The chemical problem at this site was that oily and charged groups lay side by side. Its strands and loops offered aromatic rings and leucines among lysines and carboxylates, so a binder had to cover nonpolar surface without stranding a charge. The target was a DUF2283 domain-containing protein from Methanobacteriales, possibly just one domain of it, and the binder was a nanobody. All structures and outcomes here were computed, and none was measured.

Target sequence: MILQFDEMENILIVTVIPIALRGGYVTMPVKADFEVDYKYDSKVDALFVHVKKDYEYDTSIELDNDIILDFDKKGVPVALELLNASRILKSPKYSLNVIRNIKMSIEVDEKSINLHLQMGVIIHNKNQTQSMDTFTSNDMGIPSIETELASA

Starting nanobody, numbered sequentially rather than by an antibody scheme: QVQLVESGGGLVQAGGSLRLSCAASGRTSSINAMAWFRQAPGKEREFVAAVYKDGSTDYADSVKGRFTISRDNAKNTVFLQMNSLKPEDTAVYYCAAAKRYPSPKLLSLADYWGQGTQVTVSS

Folding the sequences together gives this model.
């Protein structure tokens, strides 16, 4: 992380500078354990958000109807699958072709697996933040973990 | 990268059988699923069958009981045994391979696709 004075720059450049850190681990607006990317197929209304790194898929857990969280062999969440994504996110299909600022917070404890999802879309030429919270029981005994996933 | 090559297509009479093959080459160790899709003239590409790295399979309702997908891990080859063929099974059949997509609907977002093999079922 580059050291920087913030007070004056916060007024002038705060809108700016996610920036110079493209290839780096650090992004200005969001700190995350892993960076994600996404794919959307409007014909079947399927959205797939996944970590950019290669991973060895192990298992999936359905958090709710059409909401599926994928884990690697170490119990780390690595992808989110949304079937009927426009309905789940309450967003028109066209807005899901240009998603921005994805943030996923996943909390696994002994009793439950919890997901908080946020993402930016444009609807009627206005920026909108869509969010979703869901959970299920940790019946499979996935080891406790807190994971933050975000797009650049 | 991964290359997929389909073979085994052809002309067959209704009630007949065909076996399609899809050979994968390249960096195949990262593939978690392989699938068959088909596209009839004037229609959208549709899911047919998938086999996953753990050996589990999925089928479209229209082919259950008639088609069987299998995988030869040693040869990185996937097969589609198609029995009791009907004229409506006529299509170009495509092999697909995915690194990250366990659900059948998500296999339309597969990372790698073959060029397709024609299957024609005459009545």
């Amino acid at each position: 992380m580059i050291l920087q004075f913030d007070e004056m720059e916060n007024i002038l450049i705060v809108t700016v500078i996610p920036i110079a850190l493209r290839g780096g681990y650090v992004t200005m607006p969001v700190k995350a354990d892993f960076e994600v990317d996404y794919k959307y197929d409007s014909k079947v209304d399927a959205l797939f958000v996944h970590v950019k790194k290669d991973y060895e898929y192990d298992t999936s857990i359905e958090l709710d109807n059409d909401i599926i969280l994928d884990f690697d062999k170490k119990g780390v969440p690595v992808a989110l699958e949304l079937l009927n994504a426009s309905r789940i996110l309450k967003s028109p299909k066209y807005s899901l072709n240009v998603i921005r600022n994805i943030k996923m917070s996943i909390e696994v404890d002994e009793k439950s697996i919890n997901l908080h999802l946020q993402m930016g879309v444009i609807i009627h030429n206005k920026n909108q933040t869509q969010s979703m919270d869901t959970f299920t029981s940790n019946d499979m005994g996935i080891p406790s973990i807190e994971t933050e996933l975000a797009s650049a | 990268q991964v290359q997929l090559v389909e073979s085994g297509g052809g002309l067959v009479q209704a009630g007949g059988s065909l076996r399609l093959s899809c050979a994968a080459s390249g960096r195949t160790s990262s593939i978690n699923a392989m699938a068959w899709f088909r596209q009839a003239p004037g229609k959208e590409r549709e899911f047919v069958a998938a086999v996953y790295k753990d050996g589990s399979t999925d089928y479209a309702d229209s082919v259950k009981g008639r088609f069987t997908i299998s995988r030869d891990n040693a040869k990185n080859t996937v097969f589609l045994q198609m029995n009791s063929l009907k004229p409506e099974d006529t299509a170009v059949y495509y092999c697909a391979a995915a690194k990250r997509y366990p659900s059948p609907k998500l296999l339309s977002l597969a990372d790698y696709w073959g060029q397709g093999t024609q299957v024609t079922v005459s009545s």

CDR3 made most of the starting interface. Binder K99 and D111 formed salt bridges with target D54 and K39, and binder S108 hydrogen-bonded to target D41. Binder L106 lay against target E81 and L83, binder L109 against target K39 and D41, and binder R100 against target F48, near the like charge of K39. Elsewhere, N32 in CDR1 met target Y57, and framework E44 met target K43. This design was the first parent, meaning the best so far, from which each trial was made and against which it was judged.

In trial 1, after changes of K to R at position 105 and S to D at position 108, both in CDR3, the binder was predicted to bind more loosely. K105 had only grazed target V44, L83 and N84, while S108 had bonded to target D41. An aspartate there could repel that carboxylate, but the variant had no reliable pose, and neither change was tested alone.

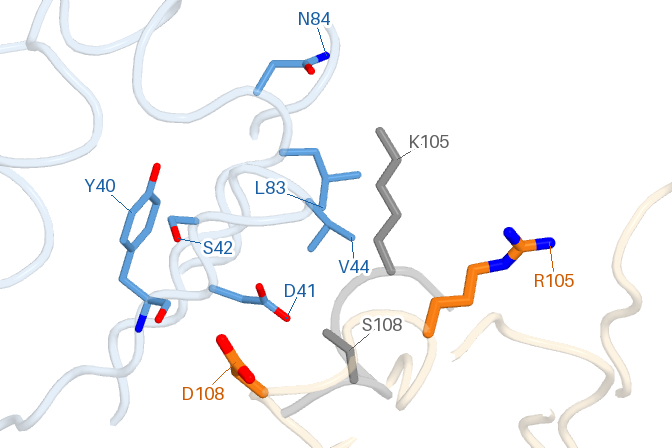
K to R at position 105 and S to D at position 108, overlaid on the parent's pose near target D41, V44 and L83, with old side chains gray, new ones orange and target residues blue. Throughout, dashed lines are the polar contacts of just the one model drawn; some don't hold up in repeat predictions, and the text doesn't count them.

Trial 2 changed Y to K at position 101 in CDR3, and the modelled grip on the target neither tightened nor loosened appreciably. The tyrosine had made no steady contact, which may explain why it could be spared. The lysine could not be placed with confidence, and the parent was kept.

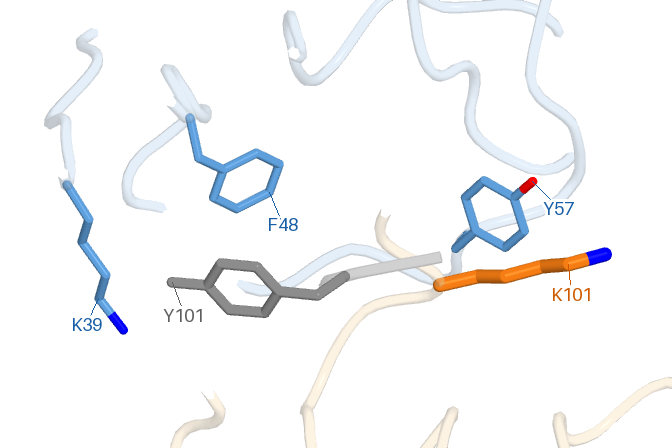
Y to K at position 101, overlaid on the parent's pose near target K39, F48 and Y57.

In trial 3, S to P at position 108 with D to Q at position 111 seemed to diminish predicted affinity. Proline lacks the hydroxyl suited to bonding with target D41, and glutamine lacks the charge that had paired with target K39. Either loss could have mattered, though the variant's own contacts were uncertain.

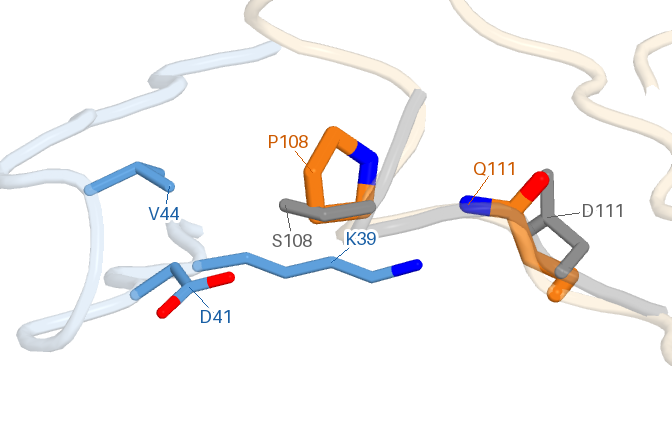
S to P at position 108 and D to Q at position 111, overlaid on the parent's pose near target K39, D41 and V44.

In trial 4, the computed binding call for Y to N at position 101 with L to D at position 109 was a loss. Y101 had lacked a steady partner, whereas L109 had rested on target K39 and D41. No dependable pose emerged, but trading that leucine for a carboxylate beside D41 was the more obvious suspect.

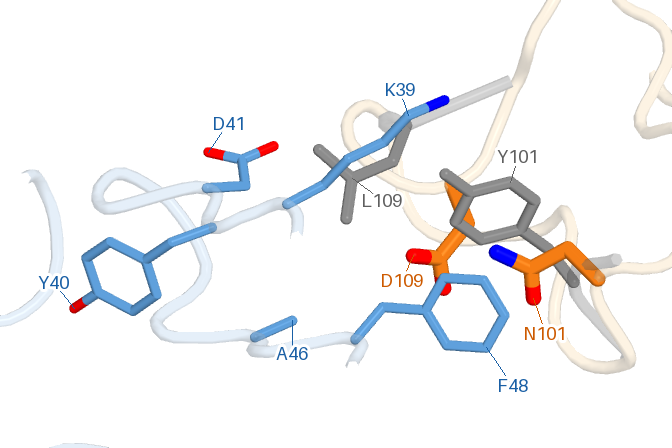
Y to N at position 101 and L to D at position 109, overlaid on the parent's pose near target K39, D41 and F48.

Trial 5 combined K to F at position 105 with S to N at position 108, and the predicted outcome was a loss of affinity. Phenylalanine offered a ring to target V44 and L83, which the lysine had brushed, and asparagine could in principle still donate a hydrogen bond to target D41. The model confirmed neither contact, leaving the loss unexplained.

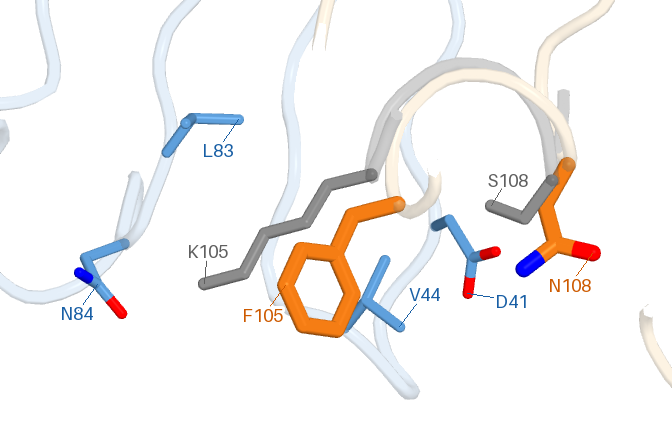
K to F at position 105 and S to N at position 108, with target D41, V44, L83 and N84.

In trial 6, after S to E at position 103 in CDR3, the binder likely bound more loosely, according to the model. The serine had only just reached target E81, so even a marginal position appeared to constrain the choice of side chain. Repulsion between two glutamates was a plausible cause, although the new pose was unresolved.

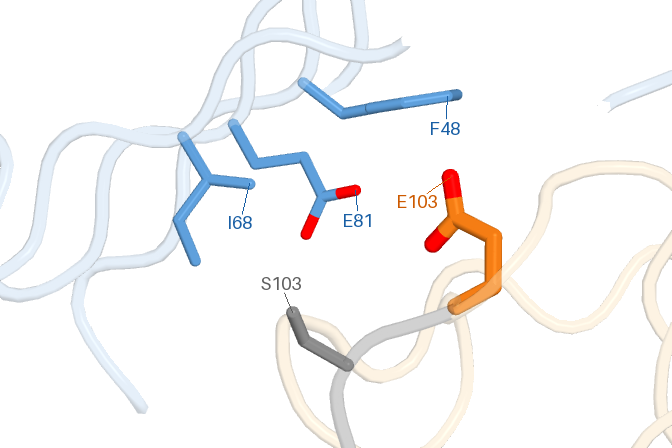
S to E at position 103, overlaid on the parent's pose near target F48, I68 and E81.

Trial 7 changed Y to E at position 101 and S to Y at position 103, and the predicted grip loosened. This put a charge where there had been no steady contact and a large ring where serine had skimmed target E81. Crowding at 103 would also fit the glutamate result, but the paired changes and an uncertain pose left the cause open.

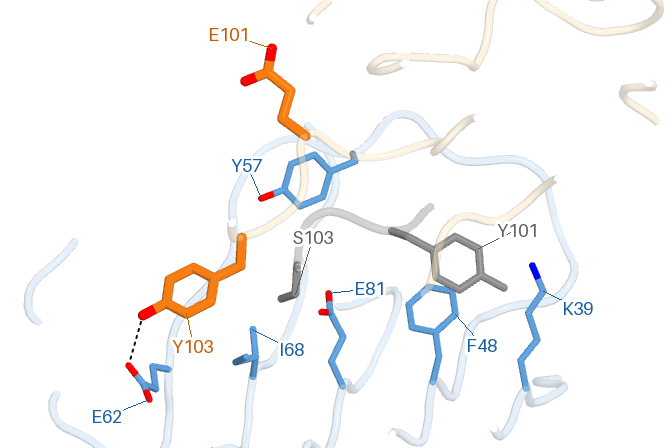
Y to E at position 101 and S to Y at position 103, with target F48, Y57, I68 and E81.

In trial 8, L to E at position 106 with L to H at position 109 appeared to reduce computed affinity. One leucine had covered target E81 and L83, and the other target K39 and D41. Polar replacements probably suited this packing poorly, with the glutamate also risking repulsion from E81, though neither could be located reliably.

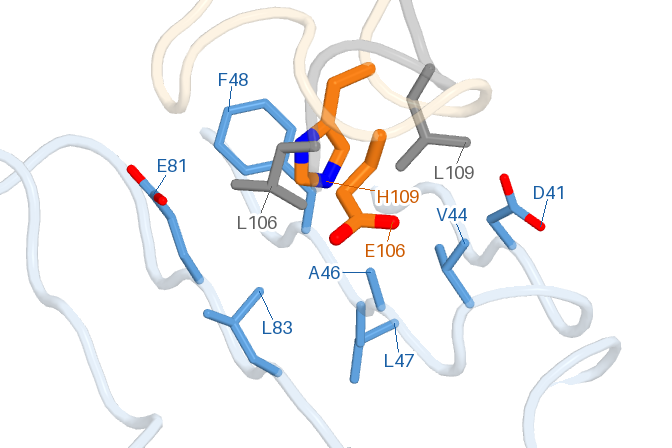
L to E at position 106 and L to H at position 109, overlaid on the parent's pose near target D41, F48, E81 and L83.

In trial 9, the modelled verdict on R to I at position 100 with L to W at position 106 was weaker binding. Isoleucine removed a positive charge near target K39, but it may have lacked arginine's reach to target F48. Tryptophan may have been too bulky for the leucine's place on target E81 and L83. There was no trustworthy pose to decide between these readings.

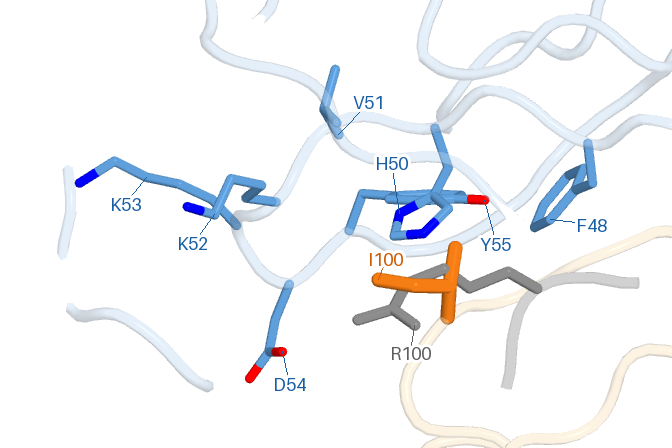
R to I at position 100, with target F48, H50, D54 and Y55.

Trial 10 made the changes S to Y at position 108 and L to V at position 109, with lower affinity as the predicted result. Tyrosine kept a hydroxyl but held it much farther from the backbone than the serine that had bonded to target D41. Valine shortened the side chain that had lain on target K39 and D41. Both suggested a poorer fit, although the new contacts were unknown.

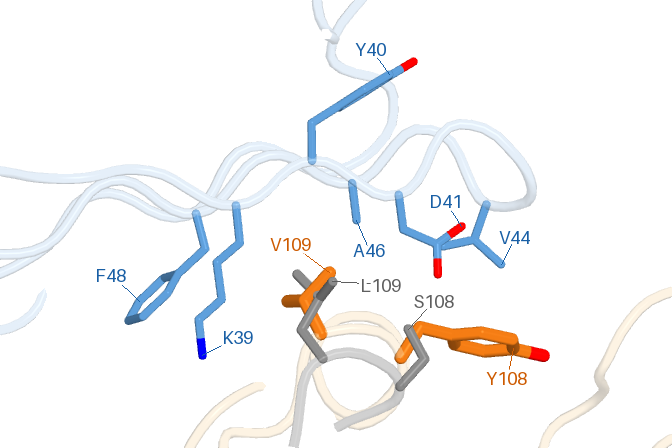
S to Y at position 108 and L to V at position 109, with target K39, Y40, D41 and V44.

In trial 11, with Y to H at position 101 and D to Y at position 111, the binder was expected to hold less tightly. Y101 had no steady contact to lose, but D111 had supplied the salt bridge to target K39. The variant's placement was doubtful, yet as in trial 3, removing that charge accompanied a loss.

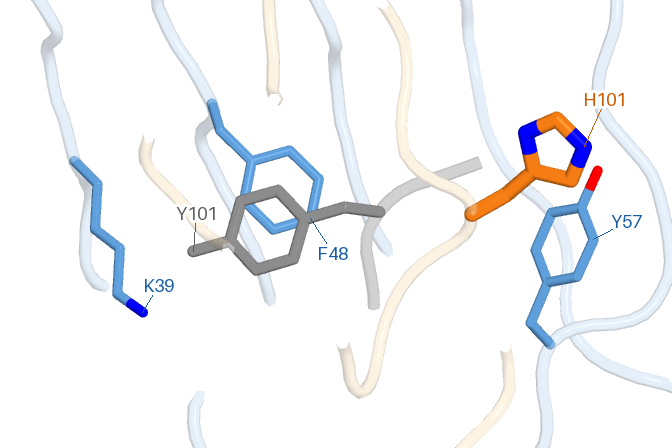
Y to H at position 101, overlaid on the parent's pose near target K39, F48 and Y57.

Trial 12 changed Y to D at position 101 and K to S at position 105, and the computed hold on the target slackened. Of the two old residues, only the lysine had any contact, a faint one with target V44, L83 and N84. Those contacts did not explain the result, and the variant gave no firm pose.

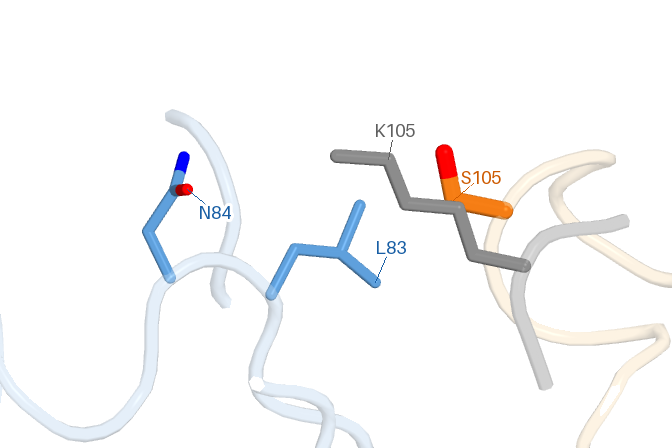
K to S at position 105, with target L83 and N84.

In trial 13, L to D at position 109, on its own, seemed to lower predicted affinity. This isolated one change from trial 4 and showed that it sufficed for a loss. The aspartate could not be positioned reliably, but any attraction to target K39 apparently failed to repay the lost leucine packing and the like charge of target D41.

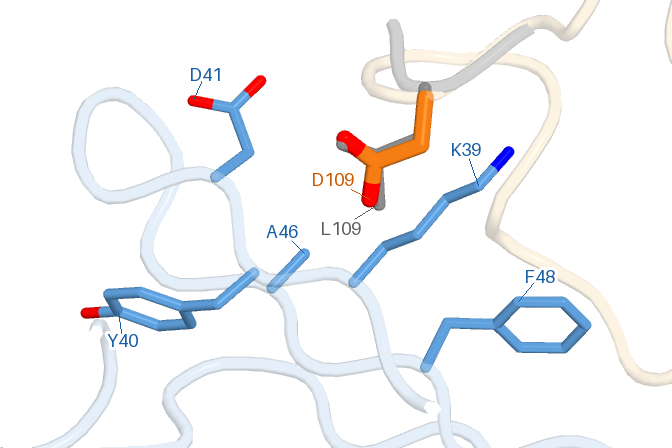
L to D at position 109, overlaid on the parent's pose near target K39, Y40, D41 and A46.

In trial 14, the predicted call for R to K at position 100 with L to K at position 106 was a loss of binding. The first change kept a positive charge near target K39 while giving up arginine's flat end group, which may have suited target F48. The second offered target E81 a countercharge but gave target L83 a less oily neighbour. The pose was too uncertain to show either effect.

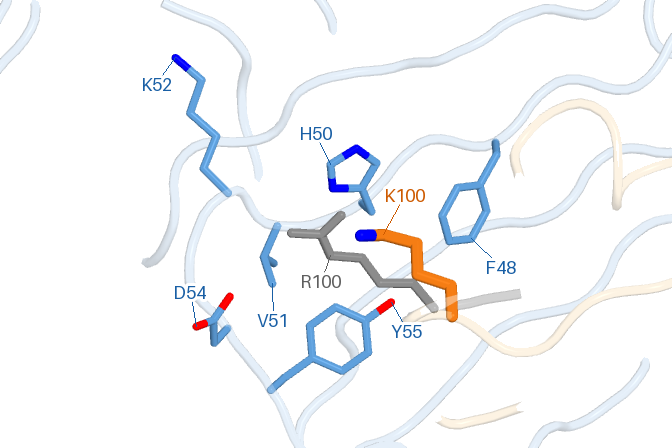
R to K at position 100, with target F48, H50, D54 and Y55.

Trial 15 changed Y to G at position 101, and the predicted outcome was a gain of affinity. Where tyrosine had found no steady partner, glycine lightly touched target Y57, D70 and E81, and binder S103 came to rest against target L83. Such faint glycine contacts suggested an indirect benefit, perhaps a backbone freer to settle onto the target. This variant became the parent.

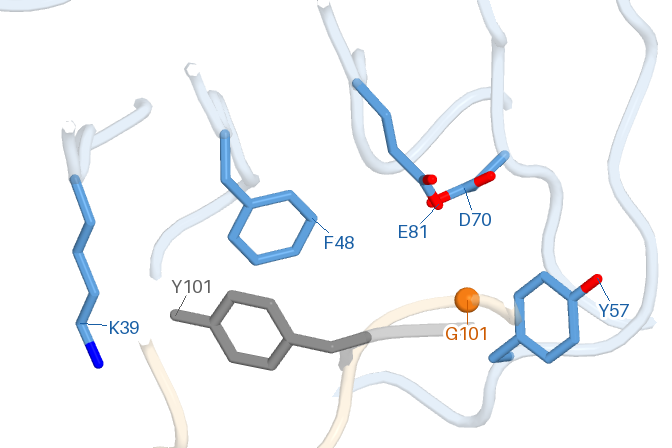
Y to G at position 101, with target F48, Y57, D70 and E81.

In trial 16, after L to I at both positions 106 and 109, the binder was predicted to bind far more loosely. In the new parent, L106 lay on target F48, E81 and L83, while L109 lay on target K39 and D41 and made a backbone hydrogen bond to K39. Isoleucine is about as oily as leucine but branches nearer the backbone, so shape probably mattered at one or both positions. The variant had no credible pose, and the parent stayed.

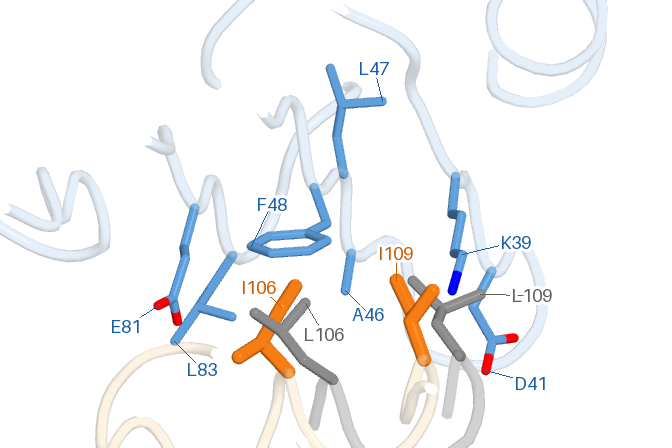
L to I at positions 106 and 109, with target K39, D41, F48, E81 and L83.

Trial 17 paired S to N at position 30 in CDR1 with R to Y at position 100, and the modelled grip tightened. S30 had grazed target Y55, and N30 grazed both Y55 and E56. Y100 kept the arginine's contact with target F48 and added target Y55, a natural setting for an uncharged ring. Binder S103 gained a backbone hydrogen bond to target E81, and binder K105 bonded to the backbone of target V44, while binder P102 lost its packing on target Y57. The tyrosine looked the likelier contributor but was not tested alone, and both changes passed into the next parent.

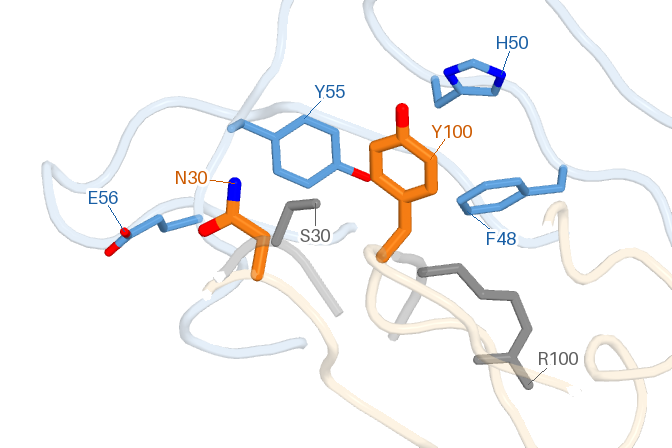
S to N at position 30 and R to Y at position 100, with target F48, H50, Y55 and E56.

In trial 18, G to Y at position 101 with P to L at position 102 seemed to enhance predicted affinity greatly. The glycine had skimmed target Y57, S60, D70 and E81, and the proline had hardly reached target E81. Now Y101 lay against target Y57, L102 against target F48, and binder Y100 also met target H50. The gain came despite lost contacts between binder N32 and target Y57 and between binder S103 and target L83, and the loss of binder K105's bond to target V44. Tyrosine had been idle at 101 in the starting design, so its fit probably depended on its new neighbours, perhaps on a loop relieved of proline's constraint. Neither change could take sole credit, and both were kept.

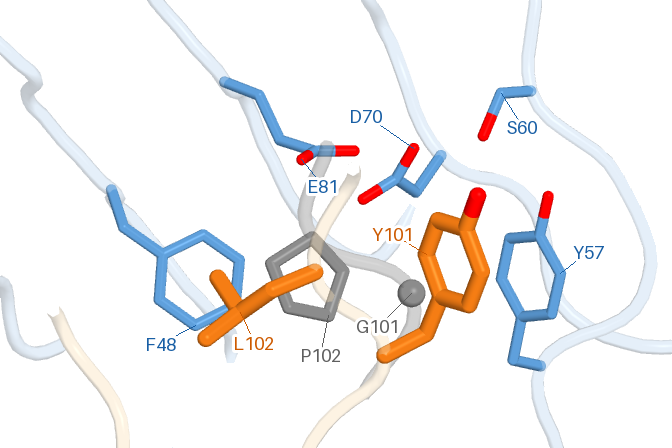
G to Y at position 101 and P to L at position 102, with target F48, Y57, D70 and E81.

That variant was the best overall, with a confidently modelled interface and far stronger predicted binding than the start. It differed from the start by S to N at position 30, R to Y at position 100 and P to L at position 102.

Final nanobody: QVQLVESGGGLVQAGGSLRLSCAASGRTSNINAMAWFRQAPGKEREFVAAVYKDGSTDYADSVKGRFTISRDNAKNTVFLQMNSLKPEDTAVYYCAAAKYYLSPKLLSLADYWGQGTQVTVSS

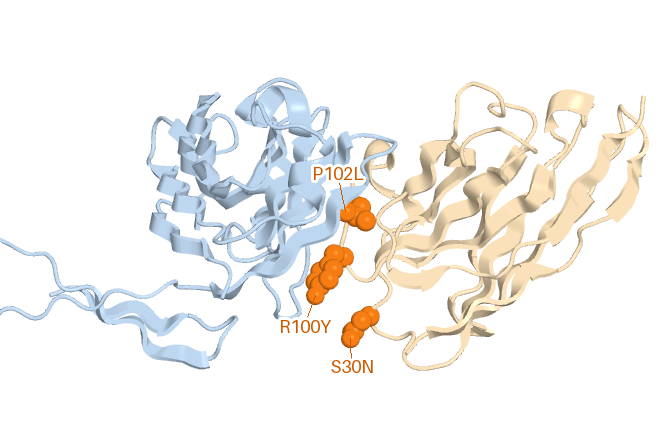
The whole final complex, with the target pale blue, the binder pale orange and side chains that differ from the start as orange spheres.

For this target, the predictions favored a CDR3 that covered the aromatic patch with rings and a leucine: binder Y100 on target F48, H50 and Y55, binder Y101 on target Y57, and binder L102 on target F48. These were best treated as a unit. The predictions also favored leucine at binder 106, against target A46, E81 and L83, and at binder 109, against target K39, Y40, D41 and A46, with its backbone bonded to K39.

Around that packing, the favored design kept small hydrogen-bonding serines at binder 103 and 108 for target E81 and D41. It also kept a positive K99 for target D54 and a negative D111 for target K39, with binder K105 resting on target L83 and framework E44 on target K43.

The clearest things to avoid were glutamate at binder 103 and aspartate at binder 109, both near target carboxylates and each predicted to weaken binding alone. On the less direct evidence of paired changes, the predictions also disfavored replacing K105 or S108, neutralizing D111, or altering the leucines at 106 and 109, even to isoleucine.